# A three-helix face against an S1 motif domain

The target was an S1 motif domain-containing protein from Cyanophyceae, possibly one domain of a longer chain. The binder was an 87-residue minibinder. Structures and outcomes alike were computed here; nothing was measured at the bench.

Target sequence: MMHPDEVNKRFPRGKKVCGIVCQHRHFGLFVEIPGTDILGLVDTTGYKSTDSYPEIGSEIEVTILQFRDSENPLKRHFRLGVNSAIFSTDI
Starting binder sequence: MNKEEIRKILRRLAKEMIRFLREDDKKKVEEVIREVQRLGESPEFREQLRENGMEDDFNKLKDIMESYPTLDKETIIDLLEKFLEMQ

Predicted complex (target, then binder):
């Protein structure tokens, strides 16, 4: 488990990283962050449906918004931002 | 039941969930979760949602509420507040 000081050093607010979509929820995407055991959450509550979500397993560019630490390592997560273009299926 | 009546029910559930989370009242949090689950199991309520185009709104609210306690209360409150801004 990565120490909080190392997390904040490696993943400061504003940093852009590549994540892998691992779960769809009606309120968001859970995203795996390579090199960590910490999940990210992209909040999609403002979106009307899940139909345009990037496919599970796909790579997306995300921006670190916040690290929410927890004494329970399973509850540690990043809040992530994304460009809304990842939700388009048009070419 | 019409769309505005459904919207009022969804907003009430969201507001109650937020209040009970802020109060750290686990019993009332679990009670309001059970209420949204009961509504989701009602064929009559599901039909009303479908007729009014509100199934996605309801599914979103229920999914947010059912993330308790896996997600922390501050995250759930953030999601519910955003849900309320959209309603």
């Amino acid at each position: 488990m990565m120490h909080p000081d190392e997390v904040n050093k490696r993943f400061p607010r504003g940093k852009k990283v590549c994540g892998i979509v691992c779960q769809h929820r009606h309120f968001g995407l859970f995203v795996e962050i390579p090199g960590t055991d910490i999940l990210g959450l992209v909040d999609t509550t403002g979106y009307k449906s899940t139909d345009s979500y990037p496919e599970i397993g796909s790579e997306i560019e995300v921006t670190i918004l916040q690290f929410r630490d927890s004494e329970n390592p399973l509850k540690r997560h990043f809040r992530l931002g994304v460009n809304s273009a990842i939700f388009s299926t048009d070419i | 039941m019409n769309k505005e009546e459904i919207r009022k029910i969804l907003r009430r559930l969201a507001k109650e969930m937020i209040r009970f989370l802020r109060e750290d009242d686990k019993k009332k949090v679990e009670e309001v979760i059970r209420e949204v689950q009961r509504l989701g199991e009602s064929p009559e309520f599901r039909e009303q949602l479908r007729e009014n185009g509100m199934e996605d709104d309801f599914n979103k609210l229920k999914d947010i509420m059912e993330s308790y306690p896996t997600l922390d209360k501050e995250t759930i409150i953030d999601l519910l507040e955003k849900f309320l801004e959209m309603q």

S1 domains are best known for binding RNA, and the patch used here had a suitably basic character. On the target, Arg25, His26 and Phe27 formed one side of the site, and Thr45, Gly46 and Tyr47 formed another. Asp43 lay between strands rich in positive charge, with Arg68, His77 and Arg79 close by.

The binder met this patch with helix 4, helix 5 and the loop joining them. In helix 4, Asp63 paired with the target's Arg25 and hydrogen-bonded to His26, while Ile64 and Ser67 lay against Phe27. In the loop, Leu71 covered Phe27 and Phe30, and Asp72 paired with Arg68. In helix 5, Asp78 faced Arg68 and Arg79, Leu79 sat on Phe27 and Asp43, Lys82 paired with Asp43, and Met86 reached Thr45 and Gly46.

## Helix 4 and the loop that follows it

The interface with the target after Ile64Tyr and Asp72Leu was predicted to be far less stable, so the starting design remained the parent. Ile64 had rested on the target's Phe27 from helix 4, and Asp72 had made a salt bridge with Arg68 from the loop. The model found no dependable placement for the double mutant, so its new contacts could not be read. Leucine has no charge to offer Arg68, which may have contributed, but the two mutations were not separated.

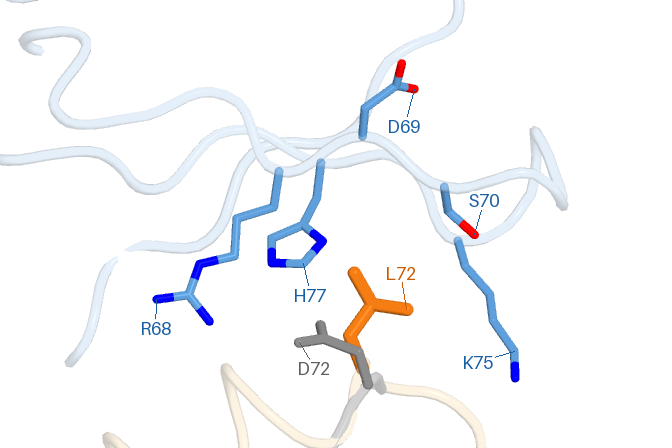
Close-up of Asp72Leu with target residues Arg68, Asp69, Ser70, Lys75 and His77; the old side chain is gray, the new one orange and the target's residues blue. In every panel, a dashed line is a polar contact in that particular model; the discussion ignores those that don't recur across predictions.

Asp63Ser and Phe83Trp, made together, were predicted to weaken binding severely, and the parent was kept. In helix 4, Asp63 had held Arg25 through a salt bridge and His26 through hydrogen bonds. Ser63 still touched His26 and Phe27 but lost all of those polar links. Phe83, in helix 5, had only grazed Thr45, and Trp83 made no lasting contact. The lost negative charge beside Arg25 was the likelier cause, though this pair could not prove it.

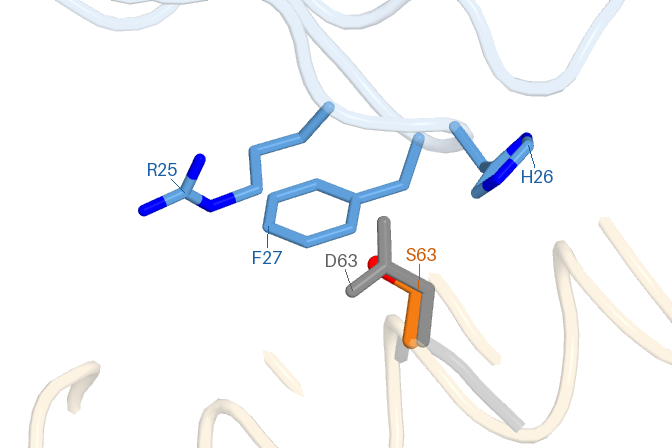
Close-up of Asp63Ser with target residues Arg25, His26 and Phe27.

## The end of helix 5 and the helix behind

Let's talk about Met86Gln. It was predicted to hurt binding, and the parent did not change. Met86 sat near the end of helix 5, where its side chain lay against the target's Thr45 and Gly46. Gln86 made only glancing contact with the same two residues. Glutamine is more polar than methionine, so it probably gave less through packing alone.

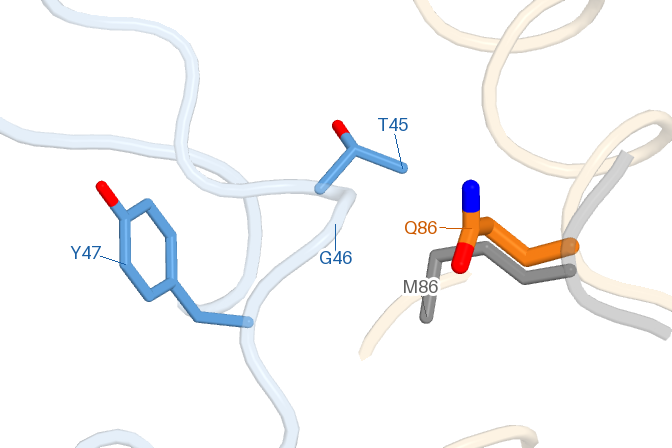
Close-up of Met86Gln with target residues Thr45, Gly46 and Tyr47.

The next mutant combined Ser42Asn with Met86Gln. Predicted verdict: an impaired binder, not carried forward. Residue 42 lay in a loop away from the target and made no steady contact as either serine or asparagine. Gln86 rested on Gly46 this time but lost the contact with Thr45 that Met86 had made. The smaller contact at position 86 was a plausible reason, in keeping with the previous mutant.

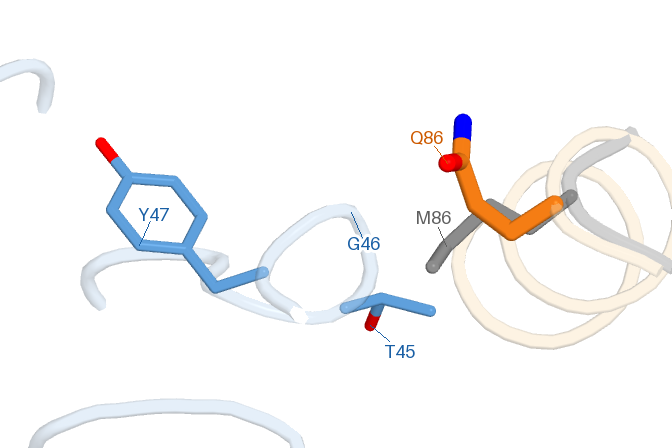
Close-up of Met86Gln, from the mutant that also carried Ser42Asn, with target residues Thr45, Gly46 and Tyr47.

In summary, for Lys27Glu and binding to the target, the predicted direction was neither up nor down. The parent stayed as it was. Residue 27 belonged to helix 2 and touched nothing on the target, before or after its charge was reversed. Asp63 did gain a hydrogen bond from its backbone to Arg25, but no predicted benefit came with it. Distance from the target probably explains why even a change of charge mattered so little.

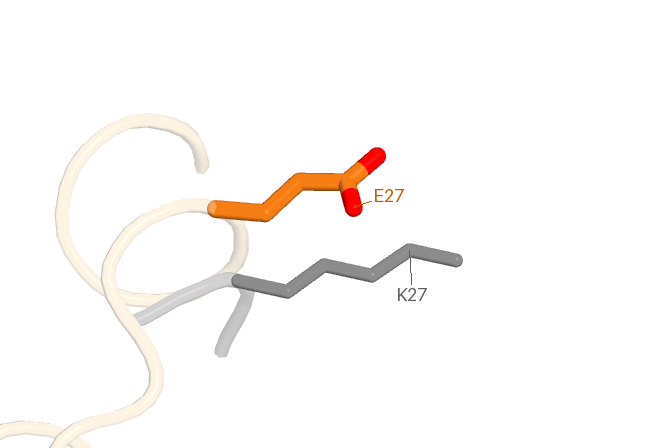
Close-up of Lys27Glu, with no target residue close enough to be drawn.

## The loop by Lys75 and the face of helix 5

The interface with the target after Thr70His and Glu85Ala was predicted to be more stable, and this double mutant became the new parent. Residue 70, in the loop between helices 4 and 5, had only brushed the target's Lys75, and His70 did the same. Residue 85, in helix 5, made no steady contact in either form. Elsewhere, Asp63 gained a backbone hydrogen bond to Arg25, while Thr75 and Asp78 lost their links to Arg68. These contacts do not explain the gain, and neither mutation can be credited alone.

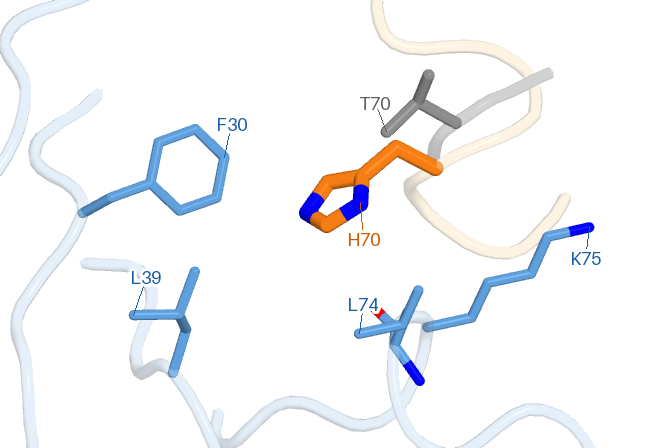
Close-up of Thr70His with target residues Phe30, Leu39, Leu74 and Lys75.

Met86Gln, now placed on the new parent, was predicted to weaken binding, and it was set aside. In this parent Met86 rested on Gly46 alone, and Gln86 rested there too. The listed contacts were therefore the same, and they do not account for the loss. A less favorable fit for a polar side chain in a spot that offered it only packing is a reasonable guess.

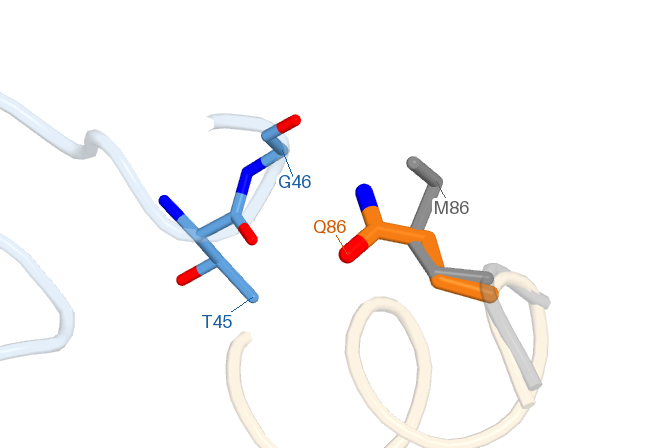
Close-up of Met86Gln on the later parent, with target residues Thr45 and Gly46.

Let's turn to Asp78Tyr. It was predicted to hurt binding, and the parent was retained. Asp78 sat on the target-facing side of helix 5 and made a salt bridge with Arg79. Tyr78 packed on Arg79 and Asp43 and hydrogen-bonded to Asp43, and the binder's Asp56 moved against the target's Lys48. The tyrosine thus had more contacts than the aspartate but no negative charge for Arg79, and that missing charge probably cost more than the new contacts returned.

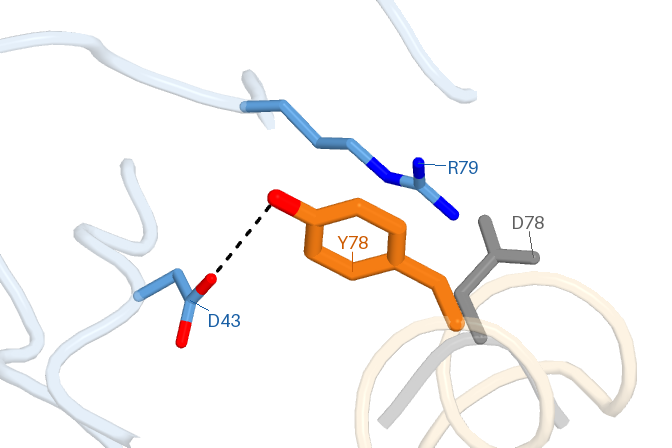
Close-up of Asp78Tyr with target residues Asp43 and Arg79.

## Helix 4 over His26, and positions facing away

Next came the Asn59Ala variant of this binder. Predicted verdict: equivalent to the parent, which was kept. Asn59 lay toward the start of helix 4, against the target's His26, and Ala59 kept that contact with a smaller side chain. Asparagine's polar group had made no hydrogen bond to the target, so there was probably little to lose by trimming it.

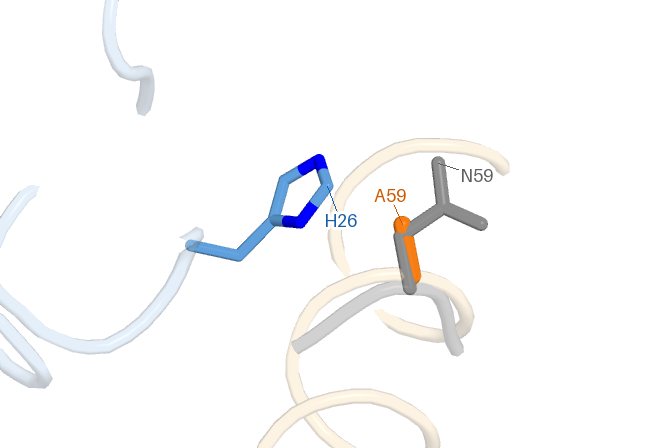
Close-up of Asn59Ala with target residue His26.

For Asp63Ser alone, the predicted direction of binding was steeply downward, and the parent stood. This mutant isolated the change seen earlier beside Phe83Trp. Ser63 again packed on His26 and Phe27, and again the salt bridge with Arg25 and the hydrogen bonds to Arg25 and His26 were gone. Thr75 gained a hydrogen bond to Arg68 and gave up its packing on His77. Serine is polar but uncharged, so it most likely could not replace aspartate opposite Arg25.

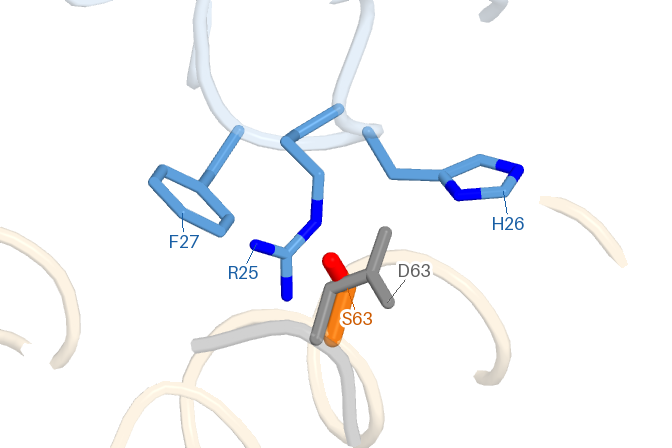
Close-up of Asp63Ser, made alone, with target residues Arg25, His26 and Phe27.

The interface with the target after Ile76Leu was predicted to be more stable, and this mutant became the parent. Residue 76 lay in helix 5 but pointed no steady contact at the target, whether isoleucine or leucine. The only listed change was a loss, as Ser67 no longer packed on Phe27. The contacts therefore leave the gain unexplained. The two side chains are equally greasy and similar in size, so a subtle effect within the binder itself is possible but unproven.

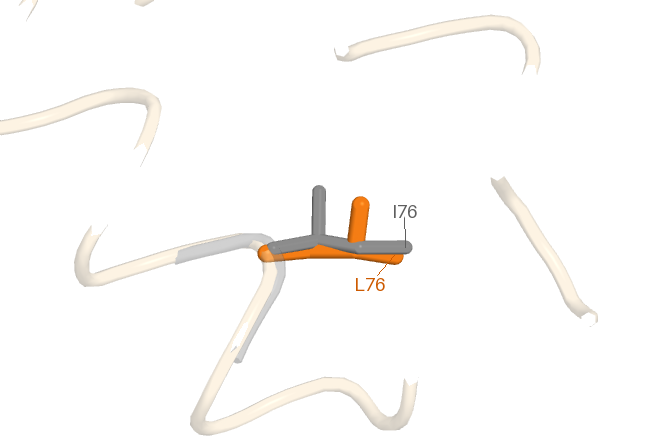
Close-up of Ile76Leu, with no target residue close enough to be drawn.

Phe20Tyr and Glu30Lys together were predicted to have no effect on binding, and the parent carried on unchanged. Residue 20 was in helix 1 and residue 30 in helix 2, and neither touched the target before or after. One mutation added a hydroxyl group and the other reversed a charge. Both probably lay too far from the site to matter, though only the pair was tested.

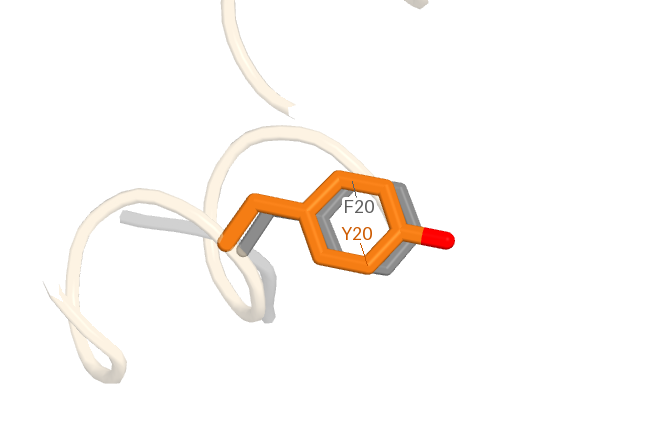
Close-up of Phe20Tyr, with no target residue close enough to be drawn.

## Both helices against Arg25, Phe27, Asp43 and Thr45

Let's talk about Asp63Tyr. It was predicted to hurt binding greatly, and the parent was kept. The aspartate it replaced made the salt bridge with Arg25, hydrogen-bonded to His26 and packed on Phe27. With tyrosine there, the model could not place the binder with any confidence, so no new contacts can be described. Tyrosine is far bulkier than aspartate and carries no negative charge, and either difference could have been responsible.

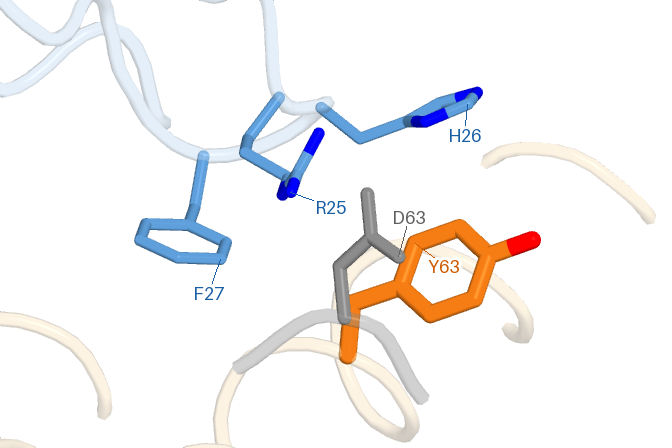
Close-up of Asp63Tyr with target residues Arg25, His26 and Phe27.

The following mutant paired Phe20Tyr with Met86Gln. Predicted verdict: an impaired binder, so the parent remained. Tyr20 in helix 1 was as remote from the target as Phe20 had been. At the end of helix 5, Met86 had packed on Gly46, and Gln86 instead used its side chain to hydrogen-bond to the backbone of Gly46. That single polar link probably did not make up for the lost packing.

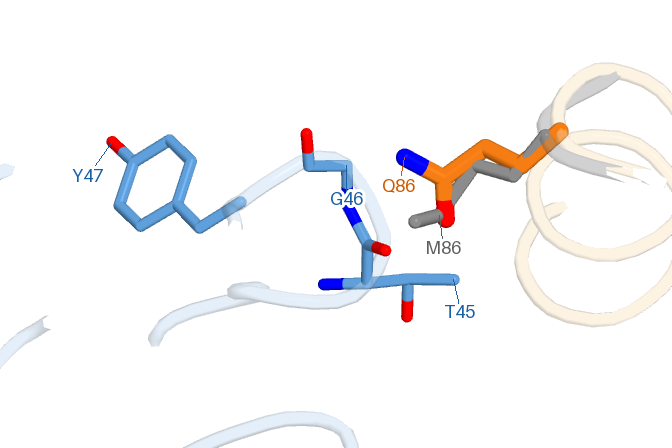
Close-up of Met86Gln, from the mutant that also carried Phe20Tyr, with target residues Thr45, Gly46 and Tyr47.

In summary, for Leu79Lys with Met86Glu and binding to the target, the predicted direction was sharply downward, and the parent held. Leu79 had sat in the middle of the helix 5 face, on Phe27 and Asp43, and Met86 had rested on Gly46. The model gave no trustworthy arrangement for the double mutant. Putting a charged lysine where a greasy side chain had covered Phe27 was a likely problem, but the share owed to each mutation is unknown.

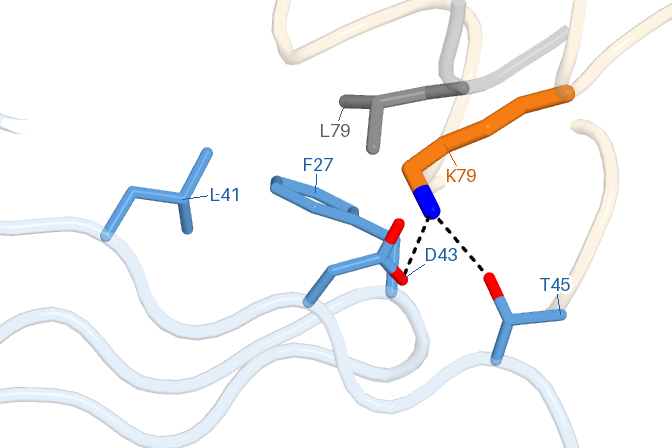
Close-up of Leu79Lys with target residues Phe27, Leu41, Asp43 and Thr45.

The interface with the target after Asp63Lys and Lys82His was predicted to be far less stable, and the parent was unchanged. Asp63 had paired with Arg25. Lys82, in helix 5, had made a salt bridge with Asp43 and packed on Thr45, although it also sat near the like-charged Arg79. The mutant's pose was too uncertain to read. Lysine at 63 would set positive charge against Arg25, a probable source of trouble, but the effect of Lys82His was not isolated.

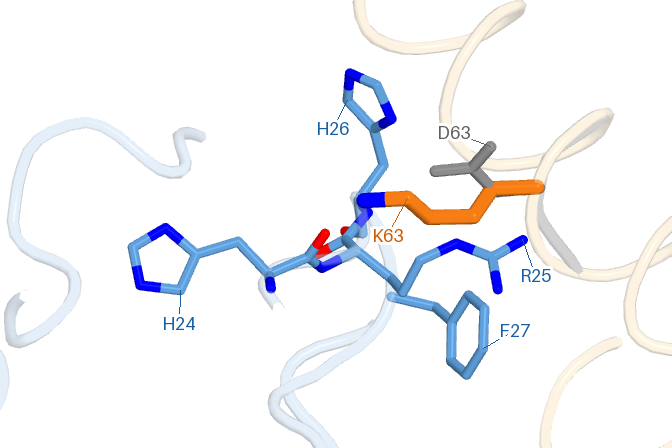
Close-up of Asp63Lys, laid onto the earlier design's pose, with target residues His24, Arg25, His26 and Phe27.

Ser67Ala and Met86Gln, made together, were predicted to improve binding, and the double mutant became the parent. In helix 4, Ser67 had barely met Phe27, whereas Ala67 packed on it. In helix 5, Gln86 exchanged packing on Gly46 for a side-chain hydrogen bond to the backbone of Thr45. Tyr68 gained a backbone hydrogen bond to Lys75, Leu71 reached Leu41, and His70 lost its hydrogen bond to the backbone of Leu74. Since Met86Gln had been unfavorable without Ser67Ala, the small nonpolar alanine against Phe27 probably helped, but it was never tested alone.

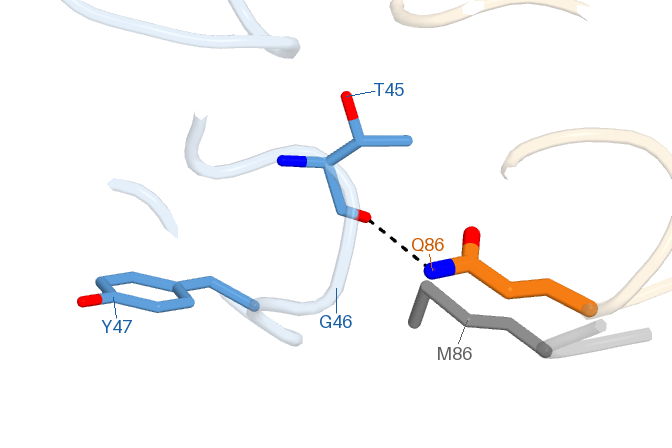
Close-up of Met86Gln, from the mutant that also carried Ser67Ala, with target residues Thr45, Gly46 and Tyr47.

That parent was the best design of the run, predicted to bind far better than the starting one. It carried Ser67Ala, Thr70His, Ile76Leu, Glu85Ala and Met86Gln.

Final binder sequence: MNKEEIRKILRRLAKEMIRFLREDDKKKVEEVIREVQRLGESPEFREQLRENGMEDDFNKLKDIMEAYPHLDKETLIDLLEKFLAQQ

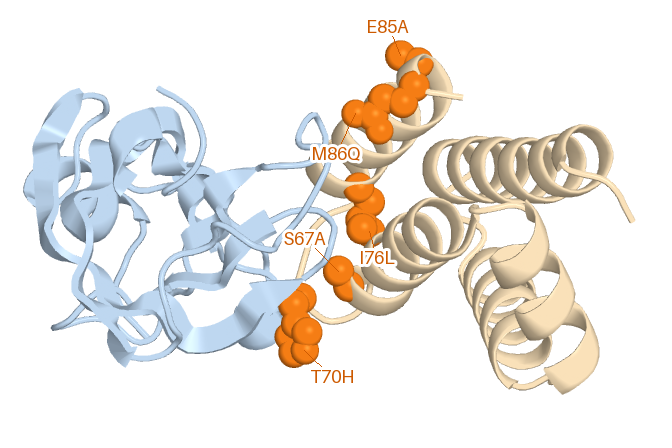
The whole final complex, with the target in pale blue, the binder in pale orange and the side chains that differ from the start as orange spheres.

## What this target wants from a binder

The predictions most clearly favor a negative charge at binder position 63, facing the target's Arg25 and His26. Serine was far worse there even on its own, tyrosine was too, and lysine failed in company with Lys82His. Position 78 also favors aspartate, opposite Arg79; tyrosine was worse despite its added contacts.

Around Phe27, the predictions favor nonpolar side chains: isoleucine at 64, leucine at 71 and 79, and probably a small alanine at 67. Replacing Leu79 with lysine looks unwise, although it was tried only beside Met86Glu. Asp72 opposite Arg68 and Lys82 opposite Asp43 make sensible charge pairs, but each was changed only alongside another mutation, so their separate worth remains open.

Position 86 depends on its surroundings. Methionine was favored over glutamine in every comparison except the one that also brought Ser67Ala, so glutamine is best considered together with that change. Position 59 tolerates alanine, which suggests that its contact with His26 asks little of the side chain.

Away from the interface, Lys27Glu and the pair Phe20Tyr and Glu30Lys made no predicted difference. Yet Ile76Leu, and Thr70His with Glu85Ala, were favored without a contact to explain why. Positions beyond the direct interface are therefore worth testing, with less certainty about the reason for any gain.